The target is an NADH:ubiquinone oxidoreductase 30kDa subunit domain-containing protein from Bacillota.

Target sequence: MAYQSEIRKVTKGEFFPAIVDMKAKDWRLVQICAVSVEGGYEMSYSFCKDYEMVTLRLDVEMDEEVASITQIYPCAFLQENEAAELFGVKITNIQTDYHDRLYRIDETAPFKKKE

Starting minibinder sequence: MKYRIEFRESVIDDLKRMYGDNVKIRRESDDDYILVYIDEDGNTRIYVFKDGNLIIRASRRDGIIIFAYRF

The two are predicted to dock like this:
Amino acid sequence: MAYQSEIRKVTKGEFFPAIVDMKAKDWRLVQICAVSVEGGYEMSYSFCKDYEMVTLRLDVEMDEEVASITQIYPCAFLQENEAAELFGVKITNIQTDYHDRLYRIDETAPFKKKE
Amino acid sequence: MKYRIEFRESVIDDLKRMYGDNVKIRRESDDDYILVYIDEDGNTRIYVFKDGNLIIRASRRDGIIIFAYRF
């Protein structure tokens, strides 16, 4: 059975309030995905409830800080550490932060766009 | 060039401490394995490693894959 899905673009100012609202309405965090794009990242935070999926999509500039959602969704820590380590996204205040030592890797931020 | 993207052992230890018996690792070889755990919200988190590299991260709920990210 496939989930019905919706993408909601949010601004940086709308982001954390939207995360709090998802938690208040009992949505469960499914995935955090980083995609490297020109000049930064497309961050997607996907949630599910009752076979519905909502993705909050946030554009982040290169080296722009984005707040961790681990205060609201503790289970996000692994995927936030991954995005920071592999893509170079600057995520602040991760409650279980491995400081780019989540994985054994040979190259720093291998999925970050260069230039 | 060969990338190795594998969990550090301390991370695996932390997952076992946090989630207990819900953490499972199935190895086909030293470089090919699947790590699975169930988080506090009841979502099954799946990490697939092939040739020493993370290739798929997926989430499963109620026996159904609800999201898969391919690296």

Nothing here is measured in the lab: every structure and binding effect is a computational prediction.

## Design 1

E40T with Y69F leaves the binder's predicted hold on the target much as it was, so we keep the starting design as the current lead. In a binder loop, Glu40 rests against target Cys75 and hydrogen-bonds to its backbone, while threonine finds no steady partner. On the binder's last strand, Phe69 still packs against target Cys33 and Phe87 but lacks the hydroxyl that reached the backbone of Ala34. Both hydrogen bonds appear dispensable.

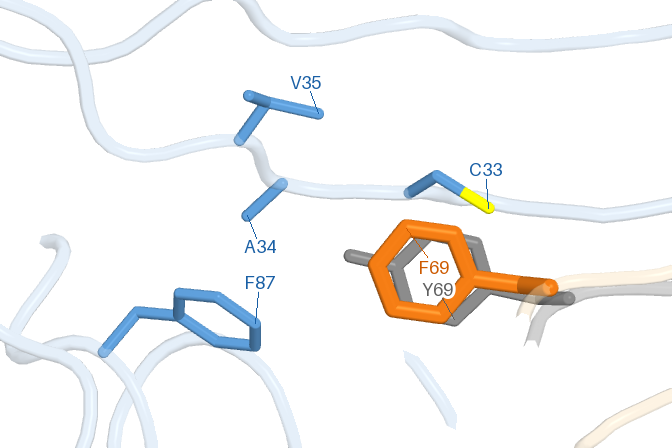
Y69F beside target Cys33, Ala34, Val35 and Phe87, with the old side chain gray, the new one orange and the target's residues blue. Only one of the repeated predictions is pictured each time, with dashes for its possible hydrogen bonds; the description keeps to bonds found in a majority of the models.

## Design 2

With K2R in place, the binder's hold is expected to stay about the same. Neither lysine nor arginine engages the target steadily from this loop position, and the current lead stands.

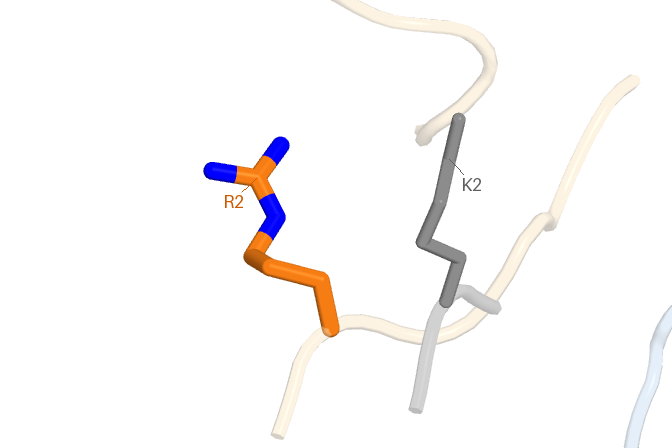
K2R, with the old binder laid onto the new pose and no target residue near enough to draw.

## Design 3

The R45Q and R57E variant looks, in the model, like a worse binder than the current lead. Binder Arg45 hydrogen-bonds to the backbone of target Leu29 and Val30, and glutamine keeps only the Val30 link. On the next binder strand, Arg57 forms a salt bridge with target Glu82 and hydrogen-bonds to Gln31, Gln79 and the Ile32 backbone. Glutamate retains just the Gln31 bond and puts negative charge beside Glu82. That repulsion is a plausible cause, though this pair alone cannot prove it.

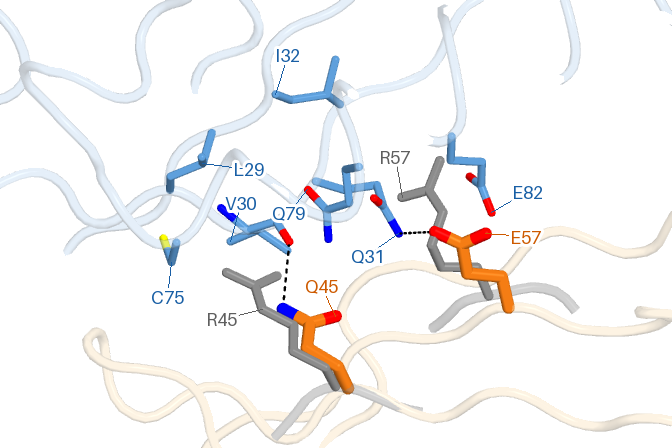
R57E and R45Q among target Leu29, Val30, Gln31, Ile32, Gln79 and Glu82.

## Design 4

F7A with E40L leaves the predicted hold far looser than the current lead's. Phe7, on the binder's first strand, nestles against target Leu78, Leu102 and Tyr103, while binder Glu40 touches target Cys75. The variant cannot be placed reliably, so we have no new contacts to read. Since position 40 tolerated threonine, I suspect the loss of the aromatic ring, whose space alanine cannot fill, but Leu40 may contribute.

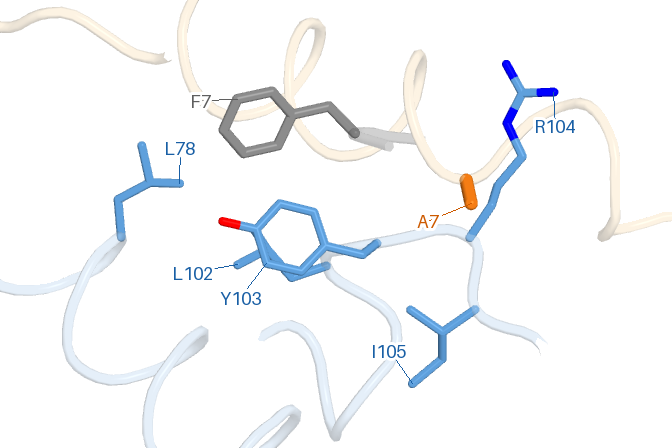
F7A near target Leu78, Leu102 and Tyr103, with the variant laid onto the earlier design's pose.

## Design 5

When S59A and Y69Q are both present, the hold is predicted to loosen. Ser59, on a binder strand, hydrogen-bonds to target Gln31 and the Val30 backbone. Alanine has no hydroxyl and only grazes Val30. Binder Gln69, meanwhile, merely brushes target Cys33, Ala34 and Phe87, which tyrosine engaged firmly. Either loss could account for the decline, and we keep neither substitution.

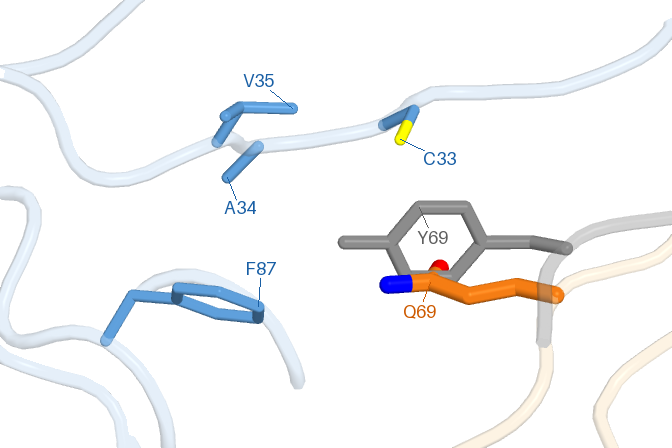
Y69Q beside target Cys33, Ala34, Val35 and Phe87.

## Design 6

The E9W and F71K variant comes out as a weaker predicted binder than the current lead. Position 9, in the binder's helix, has no lasting target contact with either side chain. The binder's terminal Phe71 lies against target Glu82 and Phe111, whereas lysine hardly reaches Phe111. Nearby, binder Phe67 also loses target Gln31 and Cys33. Removing the terminal ring seems the likelier cause, although Trp9 could act indirectly.

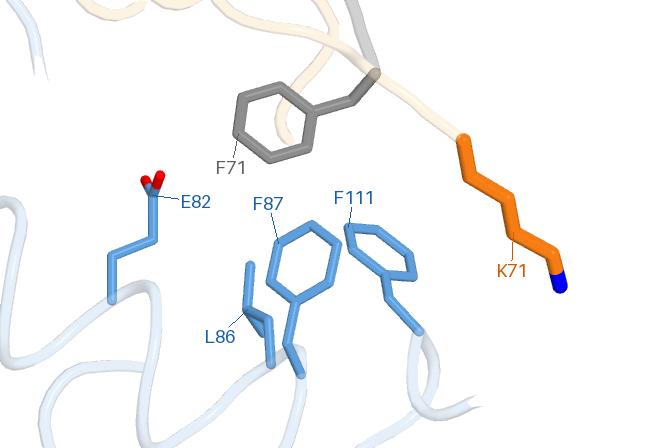
F71K near target Glu82, Leu86, Phe87 and Phe111.

## Design 7

E6L with N43R leaves the modelled hold looser than the current lead's. Binder position 6 still pairs backbone to backbone with target Arg104, and binder position 43 still hydrogen-bonds to the backbone of target Leu29. Those contacts do not explain the result. Elsewhere, binder Tyr37 loses target Leu78, and binder Asp39 and Glu40 lose contacts with target Cys75. Charge may matter too, since the pair removes an acid near target Arg104 and adds a base near target Arg28.

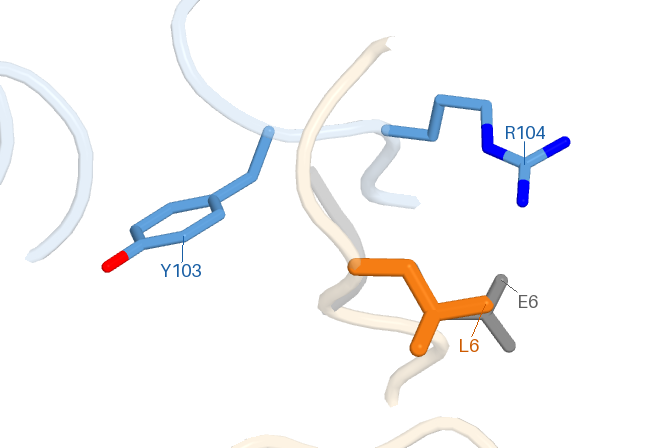
E6L next to target Tyr103 and Arg104.

## Design 8

With M1W and M18E, the predicted hold stays roughly level, and the current lead remains. Binder Met1 only skims target Glu107, and tryptophan settles on nothing. Met18, in the binder's helix, leans on target Phe77, a contact that glutamate gives up. That hydrophobic touch apparently carries little weight.

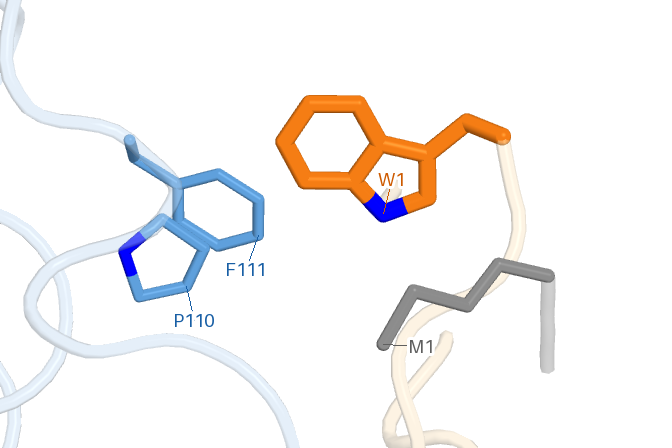
M1W near target Pro110 and Phe111, with the old binder laid onto the new pose.

## Design 9

The R45Q variant looks like a better binder in the prediction, and it becomes the current lead. On its binder strand, glutamine gives up arginine's hydrogen bond to the target Leu29 backbone, keeps the one to Val30 and adds one to Gln79. Binder Asp41 now bonds to that Leu29 backbone and packs against target Arg28 and Cys75. A shorter, neutral side chain may let the neighbouring loop settle closer. Because R45Q helps alone, R57E is the likely source of the decline in design 3.

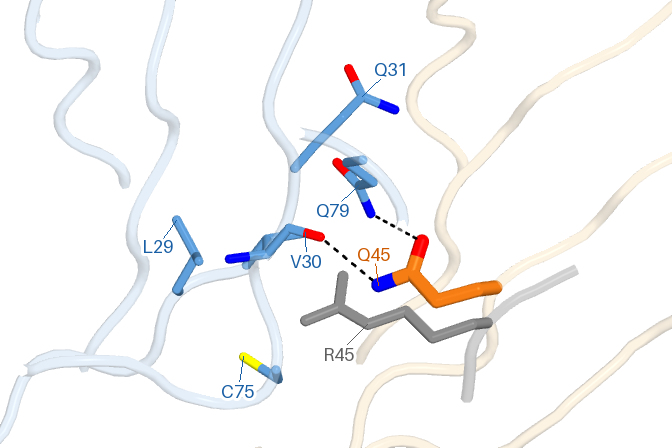
R45Q among target Leu29, Val30, Gln31, Cys75 and Gln79.

## Design 10

R4K leaves the computed hold about where the current lead has it, and we do not adopt it. This binder loop residue hydrogen-bonds to target Asp106 through its own backbone, which lysine offers just as arginine does.

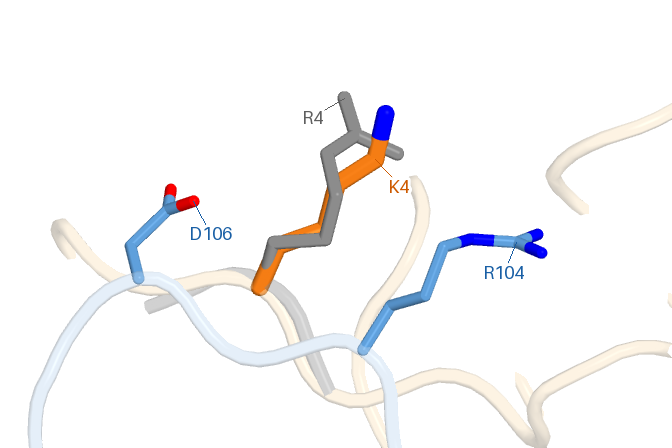
R4K beside target Arg104 and Asp106.

## Design 11

Once S59D and F71I are present, the hold is expected to loosen sharply. Binder Asp59 gains a salt bridge with target Arg28 but abandons serine's hydrogen bonds to target Val30 and Gln31. Binder Ile71 scarcely meets target Phe111, where phenylalanine packed. The binder also loses its backbone pairing between Arg4 and target Asp106, and its Leu15 slips off target Leu78. We cannot divide the blame, but the new salt bridge evidently does not make up for the losses.

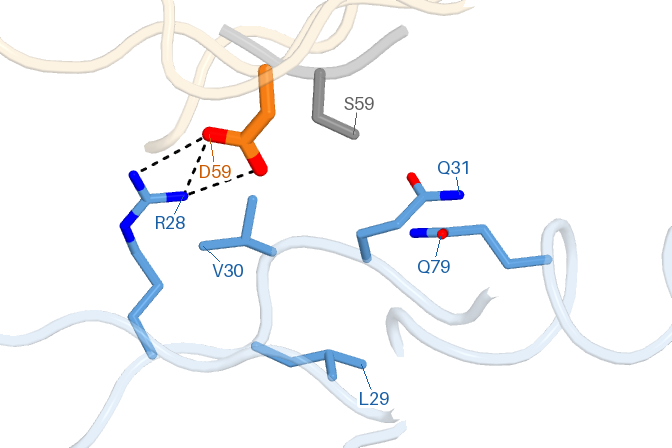
S59D among target Arg28, Leu29, Val30, Gln31 and Gln79.

## Design 12

The Y3W and L15K variant looks like a far worse binder than the current lead, with no dependable predicted placement on the target. In the current lead, binder loop residue Tyr3 rests on target Glu107 and Pro110, and Leu15 reaches from the binder's helix to target Leu78. Lysine would bring charge to a hydrophobic contact, and tryptophan might be too bulky. Either explanation is possible.

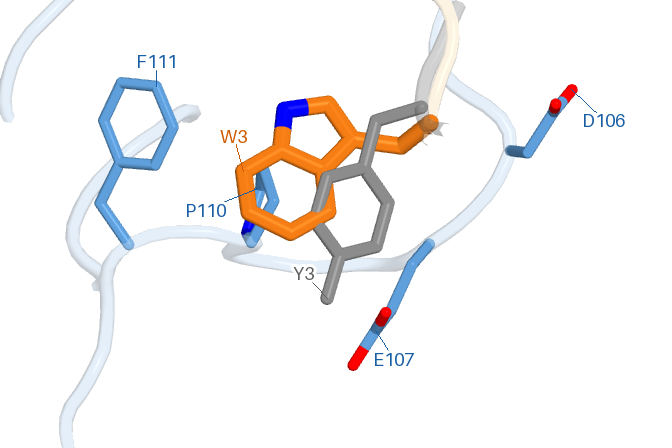
Y3W near target Asp106, Glu107, Pro110 and Phe111.

## Design 13

I64K leaves the predicted hold looser than the current lead's. Ile64, on the binder's last strand, packs against target Tyr3. Lysine trades that for a hydrogen bond to the backbone of target Met1, and binder Gln45 loses its bond to target Gln79. This single substitution suggests that a compact hydrophobic side chain serves better here than a flexible, charged one.

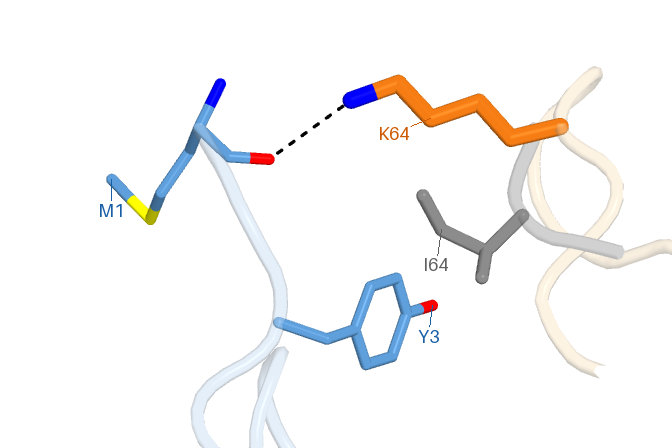
I64K beside target Met1 and Tyr3.

## Design 14

With M1G and Y69K together, the hold is predicted to tighten, so both join R45Q in the current lead. Binder position 1 has no steady contact before or after. In the previous lead, binder Tyr69 hydrogen-bonds to target Glu82 and packs against Glu82 and Phe87. Lysine instead lies along target Cys33 and bonds to the Ala34 backbone. Binder Ile66 and Phe67 gain packing, though Ser59 loses its bond to target Gln31. Lysine's long stem and terminal amine may reach where glutamine fell short, but the credit belongs to the pair.

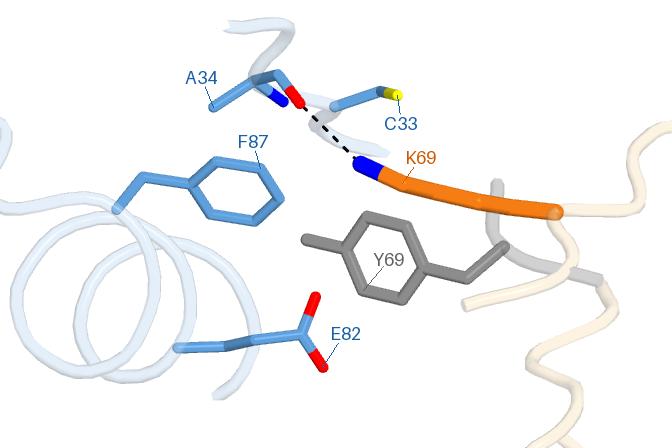
Y69K among target Cys33, Ala34, Glu82 and Phe87.

## Design 15

The N43I and A68I variant looks like a better binder by prediction, and both substitutions enter the current lead. Binder Ile43 gives up asparagine's hydrogen bond to the target Leu29 backbone and only lightly touches target Arg28, Leu29 and Cys48. Binder position 68 stays clear of the target, so direct contacts do not explain the gain. Isoleucine suits β-strands, and both positions sit in strands, so a firmer binder sheet is one possibility. Nearby, binder Glu40 and Asp41 gain packing against target Pro74 and Tyr73, respectively.

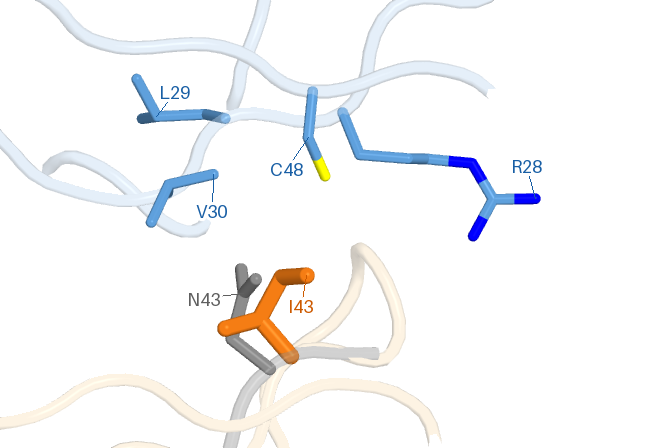
N43I near target Arg28, Leu29, Val30 and Cys48.

## Design 16

I46V with R60I leaves the modelled hold looser than the current lead's, and we discard both. Neither of these binder strand positions steadily touches the target, before or after. Yet binder Phe7 and Tyr37 both lose target Leu78, and binder Arg4 loses its backbone pairing with target Asp106. A shift within the binder's fold could be responsible, but the contacts do not say how.

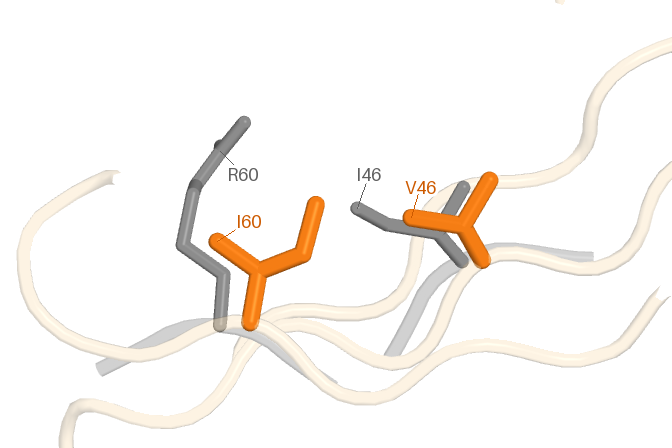
I46V and R60I, with no target residue close enough to be shown.

## What the predictions favor

The best design overall is design 15, carrying M1G, N43I, R45Q, A68I and Y69K. It is predicted to bind far better than the start, with a confidently modelled interface.

Final sequence: GKYRIEFRESVIDDLKRMYGDNVKIRRESDDDYILVYIDEDGITQIYVFKDGNLIIRASRRDGIIIFIKRF

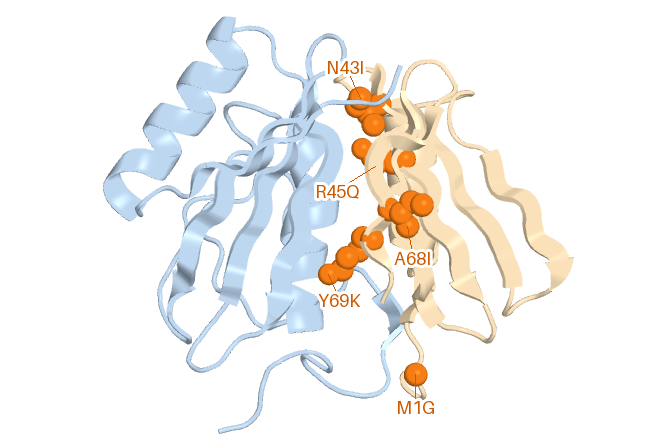
The whole final complex, with the target pale blue, the binder pale orange and the side chains that differ from the start as orange spheres.

The predictions favor hydrophobic cover for target Leu78, Leu102 and Tyr103, supplied by binder Phe7 with help from Leu15, Tyr37 and Tyr47. Alongside, binder residues 4, 6 and 8 pair with the target's backbone at Asp106, Arg104 and Leu102. An aromatic ring at binder position 71 appears to suit target Phe111.

Along the target strand from Leu29 to Ala34, the models favor well-placed hydrogen bonds: neutral glutamine at binder position 45, small serine at 59, and arginine at 57, which also answers target Glu82. Binder Ile66 and Phe67 add packing. Lysine at 69 and isoleucines at 43 and 68 are supported only as parts of paired substitutions, while binder positions 1, 2 and 18 look forgiving.

The predictions argue against an acid facing target Glu82 and against lysine at binder position 64. Less certainly, because the substitutions came in pairs, they discourage removing the rings at binder positions 7 and 71, replacing Ser59, or putting charge against target Leu78. They also counsel care with binder strand residues that never touch the target, since changing those can move predicted binding either way.